# A nanobody against a transcription-repair coupling factor

The starting design is a nanobody that sits across a helical stretch and a neighbouring strand of its target, a transcription-repair coupling factor from Bacteroidota (possibly just one domain). Every structure here is a model, and every effect on binding comes from calculation rather than experiment.

Target sequence: MISAGFVHTVYFWLKEGTTEADKAEFEKGLAGLGEIDTVQTIFFGPPAQTPRDVVDNSYGYGLTLLFKNRADQDSYQVNPDHDKFIEAHSHLWERVQVYDYLVK

Starting nanobody: QVQLQESGGGLVQSGGSLRLSCAASRNILDFYVMGWYRQAPGNQRELVASISSRGYTYYVDSVKGRFTISRDIAENTVYLQMNSLNPEDTAVYYCKGQELVDNRFYDYWGKGTQVTVSS

Structure prediction before any mutation:
């Protein structure tokens, strides 16, 4: 039974020249975010590359995190492990796009 | 115009200490992340340490416990305290500011300061 009330979704565009080793470390970092105490569920991965014009396939990684509510997302945002993830990997990022939405 | 100016490099004997400074031309809290990188001859520039706008720090394994990144917000300056230096730390050290504007990241680099550790 899913009890999540808040969905946090991030799309990362990576700098040109990012190596496979850099991507491997970034993926470990993404997985590590799922260990932060308020995160109920984590999904991450590359674009599925579906062909319709409305599909934006230009990003490198998508990240989806499920939280019980907004307060748990707020707690995640200031968690030291979240900041450590940023410090370790933000040098790879060219662009980010965030969508937060409520579960109906 | 963002300008970053490093200082504090020099020659030091193995086991010694140096403190690097990076003066920014504007409020350092406007950066998403600031950090120190280094480049030895023949190598790629590599991350050494970084600090977020909230003050959380990150260090690569080779410098953990020896280097400390810190900042003085009032003086718009970021520091790297380097202790227990060894010859492998010899490199040009660069300050970097990473800005996030309209969902895009922009990197700004200083010109670098030489650190040489003699045995």
């Amino acid at each position: 039974m899913i009890s999540a009330g808040f969905v946090h979704t991030v799309y990362f565009w990576l700098k040109e020249g990012t190596t496979e080793a850099d991507k491997a470390e970034f993926e470990k970092g993404l997985a590590g975010l799922g260990e932060i105490d308020t995160v109920q569920t984590i999904f991450f991965g590359p674009p599925a590359q579906t062909p319709r014009d409305v599909v934006d396939n230009s990003y490198g990684y998508g990240l989806t995190l499920l939280f019980k509510n907004r307060a748990d997302q707020d707690s995640y945002q200031v968690n030291p492990d979240h900041d450590k993830f940023i410090e370790a990997h933000s040098h790879l990022w060219e662009r980010v796009q965030v969508y937060d939405y409520l579960v109906k | 115009q963002v300008q970053l100016q490093e200082s504090g490099g020099g020659l030091v004997q193995s086991g010694g200490s140096l403190r690097l400074s990076c003066a920014a031309s504007r409020n350092i809290l406007d950066f998403y992340v600031m950090g120190w990188y280094r480049q030895a001859p023949g190598n790629q520039r590599e991350l050494v340490a970084s600090i977020s706008s909230r003050g959380y720090t990150y260090y690569v394994d080779s410098v953990k416990g020896r280097f400390t990144i810190s900042r003085d917000i009032a003086e718009n300056t970021v520091y790297l305290q380097m202790n227990s230096l060894n010859p492998e730390d010899t490199a040009v050290y660069y300050c970097k500011g990473q800005e996030l504007v309209d969902n895009r990241f922009y990197d700004y680099w200083g010109k670098g300061t030489q650190v040489t550790v003699s045995s």

Residues are numbered sequentially along each chain, not by an antibody scheme. The nanobody's CDR1 and CDR2 lie against the helical stretch, around target D83 and E87. CDR3 touches target S90 and then runs along the strand from E94 to Q97. Each round makes substitutions in the parent, the best nanobody so far.

## The helical stretch and the strand edge

Round 1 combines S50G and R54F in CDR2. S50 hydrogen-bonds to target E87, while R54 forms a salt bridge with target D83 and touches Q77 and V78. Predicted affinity decreases sharply. The variant cannot be placed reliably; losing polar partners for both acidic residues is a plausible cause.

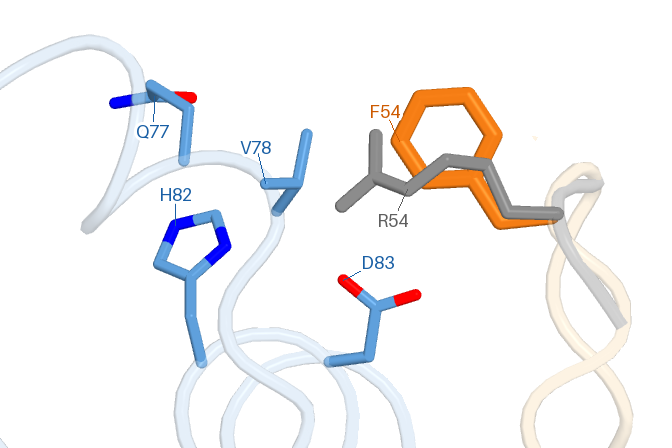
R54F overlaid on the parent's pose near target Q77, V78 and D83, with the old side chain gray, the new one orange and target residues blue. Only one of the repeated predictions is pictured each time, with dashes for its possible hydrogen bonds; the discussion ignores those that don't recur across predictions.

Round 2 tries N103S in CDR3, where asparagine pairs backbones with target V96, rests against it and hydrogen-bonds to Q97. Predicted affinity decreases. Serine keeps both hydrogen bonds but loses the packing on V96, so it is probably too short to cover that surface.

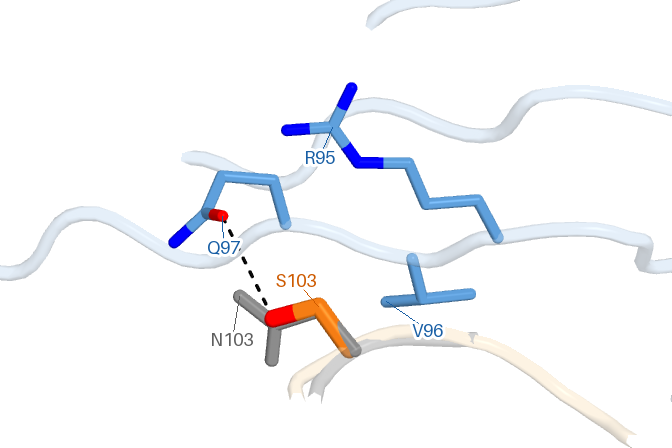
N103S beside target R95, V96 and Q97.

Round 3 makes R104W. The arginine forms a salt bridge with target E94 but also lies against the positive R95. Predicted affinity increases, and this variant becomes the parent. Tryptophan packs on both target residues. Removing the repulsion and adding a broad ring appear to be worth more than the salt bridge.

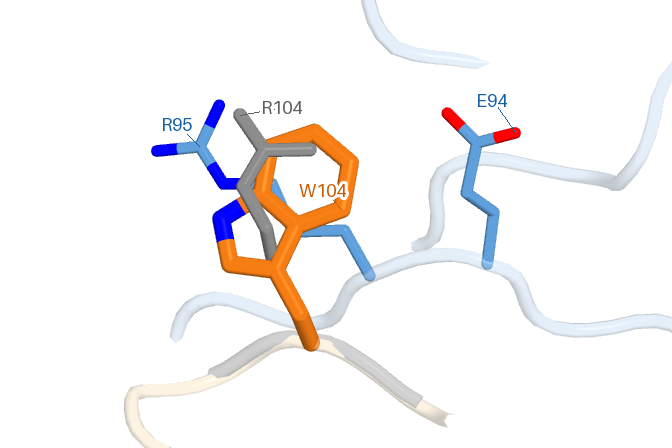
R104W beside target E94 and R95.

Round 4 pairs Y56R with N103I. Y56 lies on target P80 and D83, and N103 contacts target V96 and Q97. A large decrease in predicted affinity follows. With no dependable pose, the cause is unclear, though isoleucine cannot make asparagine's side-chain hydrogen bonds.

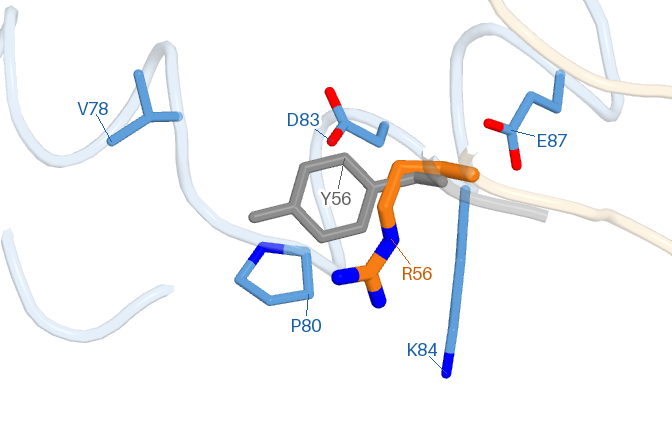
Y56R near target P80, D83, K84 and E87.

Round 5 tests S50Y, replacing a serine that only grazes target E87 in this parent. Predicted affinity decreases. Tyrosine packs on E87, but nanobody S52 loses hydrogen bonds to target D83 and E87, and Y56 leaves target P80. The ring seems to displace its CDR2 neighbours.

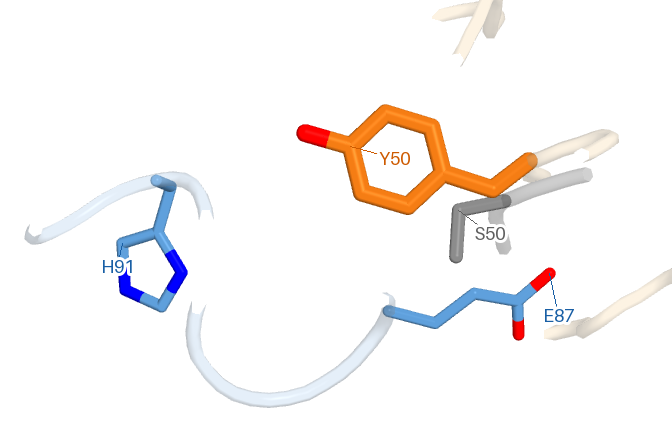
S50Y near target E87 and H91.

Round 6 changes CDR3 with Q98Y and F105H. Q98 hydrogen-bonds to target S90, and F105 lies along target W93 through V96, pairing its backbone with E94. Predicted affinity decreases steeply, and the model settles on no trustworthy pose. Either a bulkier residue at S90 or a more polar ring on the strand could be responsible.

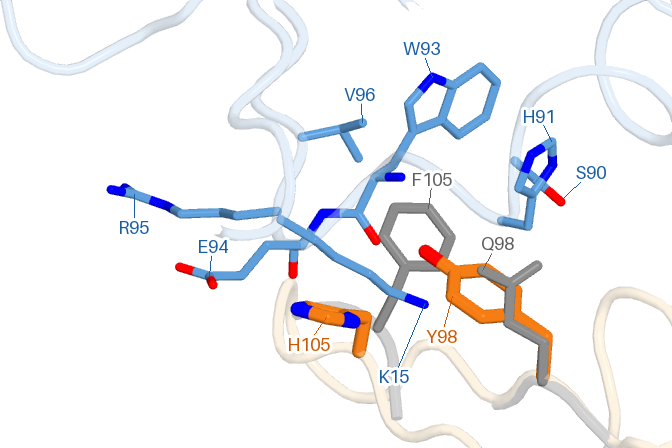
F105H and Q98Y overlaid on the parent's pose near target S90 and W93 through V96.

## Around target E87 and R95

Round 7 brings together V33A in CDR1 and Y56F in CDR2. V33 rests on target E87, and Y56 on target P80 and D83. Predicted affinity increases, so both substitutions join W104 in the parent. Alanine scarcely reaches E87, while phenylalanine shifts onto D83, K84 and E87, and nanobody S52 gives up two hydrogen bonds. The ring may seat better without its hydroxyl, but the two effects cannot be separated.

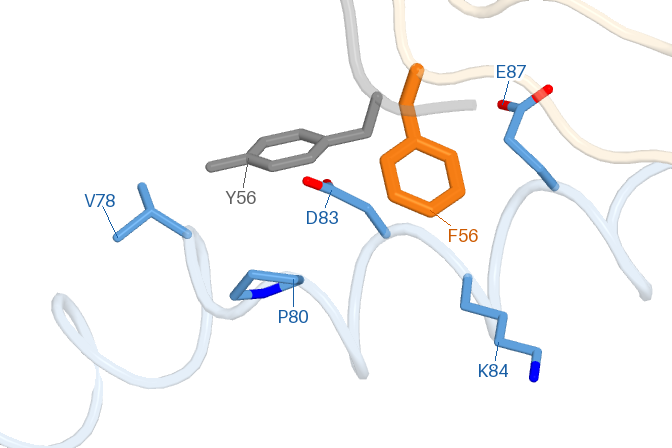
Y56F among target P80, D83, K84 and E87.

Round 8 applies A33V and W104R. A33 brushes target E87, and W104 covers target E94 and R95. The result is a large decrease in predicted affinity. Valine packs on E87 again, and F56 withdraws from target K84 and E87. Arginine regains its salt bridge along with its repulsion from R95, a trade that round 3 suggests is unfavorable.

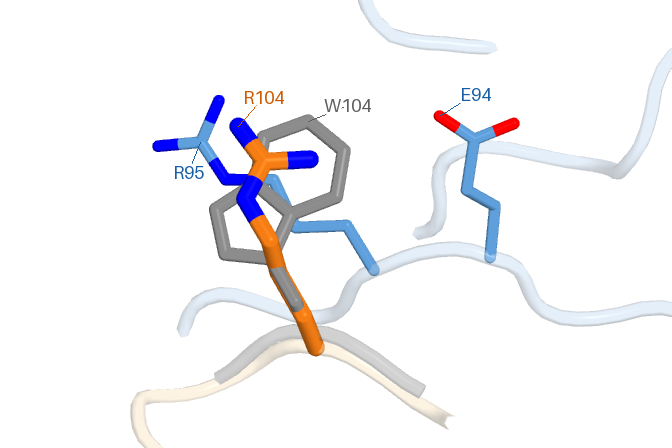
W104R beside target E94 and R95.

Round 9 couples F56Y with W104R. F56 contacts target D83, K84 and E87, while W104 lies on the target strand. Predicted affinity decreases markedly. Tyrosine returns to P80 and D83, and arginine sits against R95 without even a salt bridge to E94. Losing tryptophan is the common thread with round 8, though tyrosine may contribute.

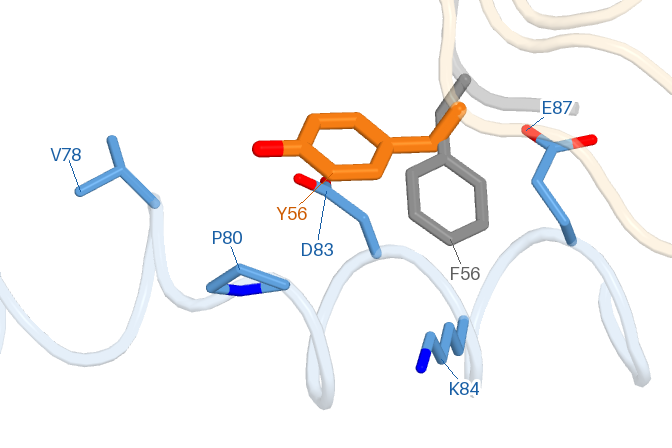
F56Y near target P80, D83, K84 and E87.

Round 10 combines A33V and S52G. Both old residues face target E87, the alanine lightly and the serine packed against it. Predicted affinity increases, giving a parent with V33, G52, F56 and W104. Glycine's backbone hydrogen-bonds to E87, and valine just reaches target I86 and S90. Nanobody Y32 gains target S90, R54 gains target V78, and F56 moves back to P80 and D83. Removing the serine side chain may let CDR2 settle around E87, although valine could share the credit.

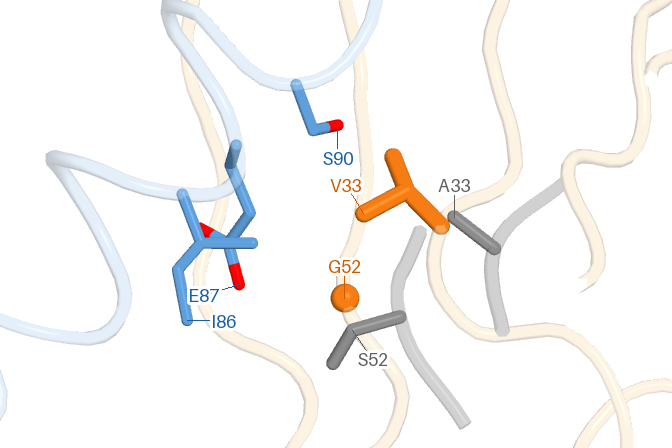
S52G and A33V near target I86, E87 and S90.

## From the base of CDR2 to CDR3

Round 11 introduces S50N and F105I. S50 hydrogen-bonds to the backbone of target E87, and F105 spans target W93 through V96. Predicted affinity decreases. Asparagine keeps the hydrogen bond and adds packing. Isoleucine keeps the backbone pairing with E94 but no longer reaches R95 or V96, which makes reduced strand coverage the likelier cause.

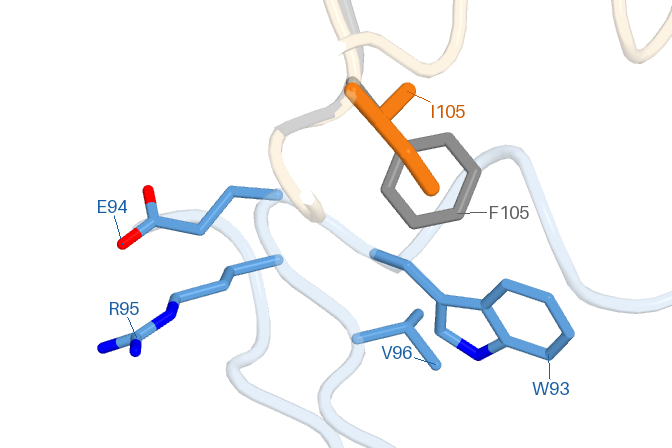
F105I beside target W93, E94, R95 and V96.

Round 12 tries V33S with S50Y. V33 lightly touches target I86 and S90, and S50 bonds to the target backbone at E87. Predicted affinity decreases substantially. Serine makes only glancing contacts, while tyrosine trades the hydrogen bond for packing on target H91, and nanobody R54 loses its hold on target V78. As in round 5, bulk at position 50 may disturb the rest of CDR2.

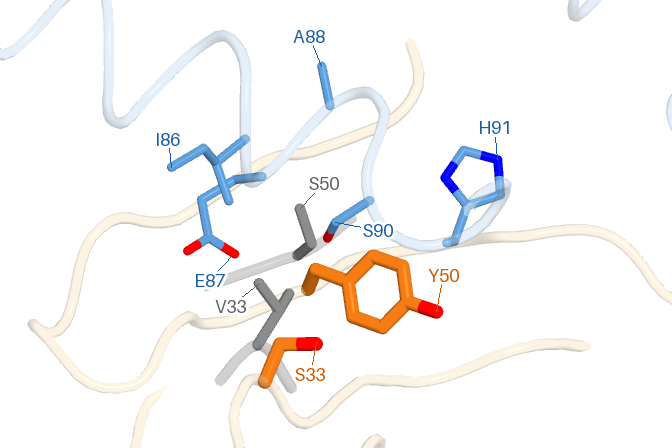
S50Y and V33S near target I86, E87, S90 and H91.

Round 13 makes R54G alone. The arginine forms a salt bridge with target D83, hydrogen-bonds to the backbone of V78 and packs on both. Predicted affinity decreases sharply. Glycine has no lasting contact with the target, which points to arginine's reach and charge as an anchor for this end of the interface.

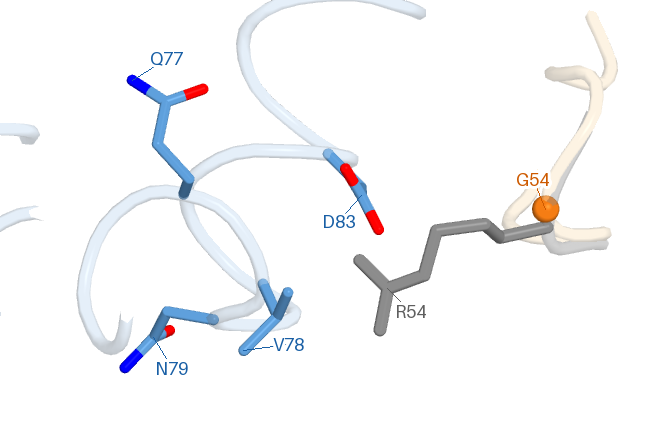
R54G near target Q77, V78 and D83.

Round 14 pairs Q98F with W104R. Q98 hydrogen-bonds to the side chain and backbone of target S90, and W104 lies over target E94 and R95. There is a large decrease in predicted affinity. Phenylalanine touches S90 but cannot hydrogen-bond to it, and arginine again places its charge beside R95. Both changes probably cost something.

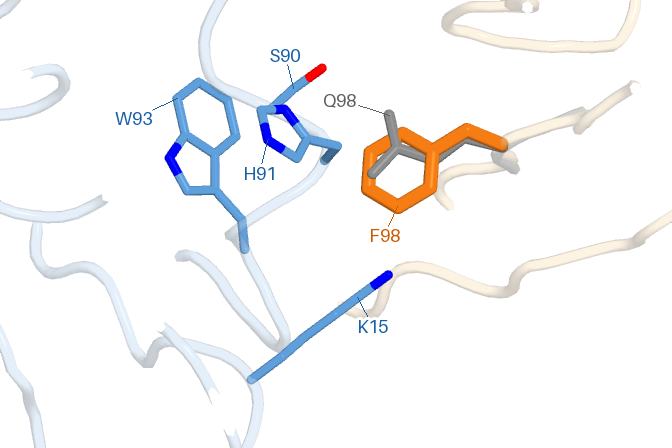
Q98F near target S90, H91 and W93.

## CDR2 along the helix

Round 15 tests T57S, at a residue whose backbone hydrogen-bonds to target E87. Predicted affinity is essentially unchanged, and the parent keeps threonine. Serine makes the same bond, as expected for a contact that does not use the side chain.

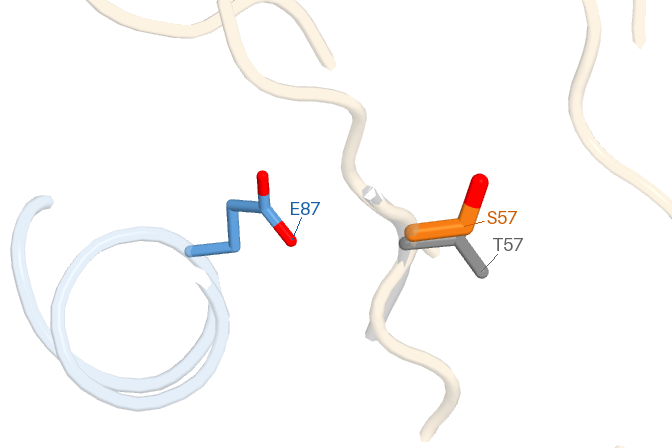
T57S beside target E87.

Round 16 replaces two rings through F56N and Y58V. F56 rests on target P80 and D83, and Y58 on target E87 and A88. Predicted affinity decreases. Both replacements keep those contacts; asparagine even adds a hydrogen bond to D83, and valine reaches K84. Framework residue L47 loses target H91, but the contacts offer no clear explanation. The smaller side chains may simply bury less surface.

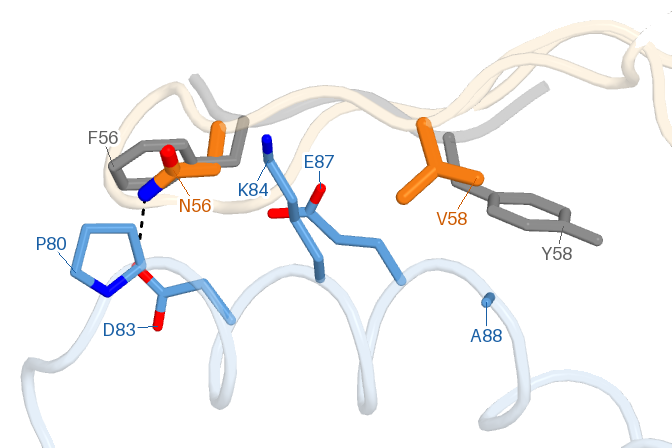
F56N and Y58V near target P80, D83, K84, E87 and A88.

Round 17 combines G52P and F56Q. G52 bonds through its backbone to target E87, and F56 covers target P80 and D83. Predicted affinity decreases greatly. Proline has no backbone NH to donate and loses that bond, while glutamine only skims P80 and D83. Nanobody Y32 and L47 also lose target S90 and H91, suggesting a wider shift.

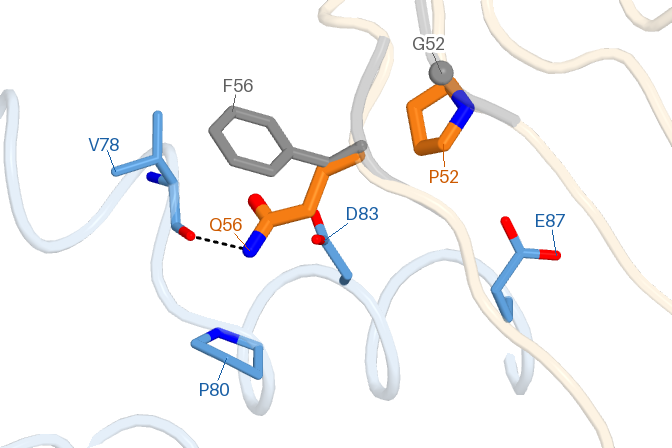
F56Q and G52P near target P80, D83 and E87, with the parent overlaid on the variant's pose.

Round 18 changes the same phenylalanine on target P80 and D83, this time with F56L alone. Predicted affinity holds about level, and F56 stays. Leucine packs on the same two residues, so a sizeable nonpolar side chain seems sufficient even without a ring.

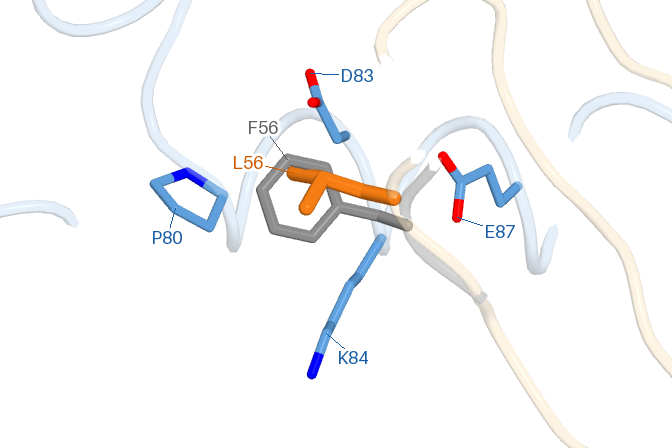
F56L near target P80, D83, K84 and E87.

Round 19 makes Y58P, where tyrosine lies against target E87 and A88. Predicted affinity decreases steeply. Proline retains only E87, nanobody S50 and T57 lose their hydrogen bonds to that residue, and L47 leaves target H91. Proline probably distorts the backbone that positions these contacts.

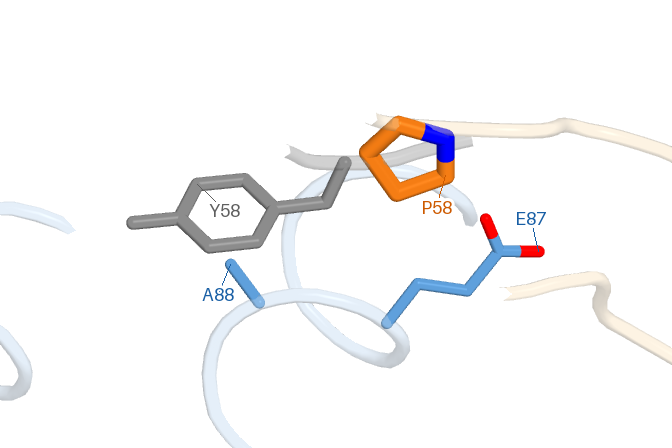
Y58P beside target E87 and A88.

## The interface as a whole

The best design is the parent from round 10, which differs from the start by S52G, Y56F and R104W. Its predicted affinity is much higher, and its interface is modelled with confidence.

Final nanobody: QVQLQESGGGLVQSGGSLRLSCAASRNILDFYVMGWYRQAPGNQRELVASIGSRGFTYYVDSVKGRFTISRDIAENTVYLQMNSLNPEDTAVYYCKGQELVDNWFYDYWGKGTQVTVSS

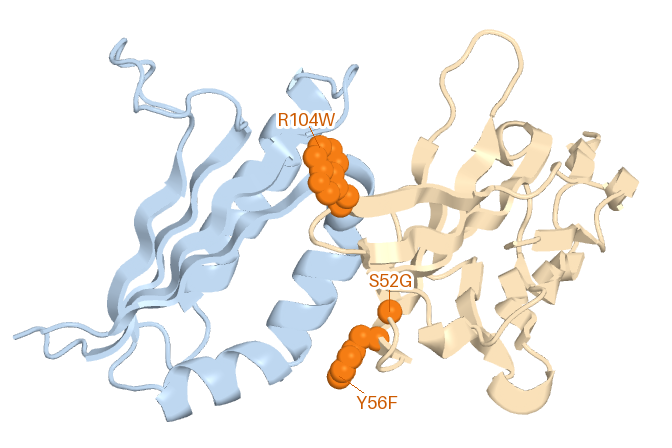
The final complex, with the target pale blue, the nanobody pale orange and the side chains that differ from the start as orange spheres.

On the target's helical stretch, the predictions favor arginine at nanobody position 54 to reach D83 and V78, and a nonpolar residue at 56, phenylalanine or leucine, over P80. Target E87 is best met by a small serine at 50, backbone hydrogen bonds from glycine 52 and threonine or serine 57, and tyrosine at 58. Glutamine at 98 supplies hydrogen bonds to target S90.

Along the target strand, they favor backbone pairing supported by side-chain coverage: asparagine at 103, tryptophan at 104 and phenylalanine at 105. They disfavor a positive charge beside target R95, a bulky ring at 50, loss of the arginine at 54 and proline at 58. Proline at 52, polar replacements at 56 and rings at 98 also look best avoided, though these appear only alongside other substitutions.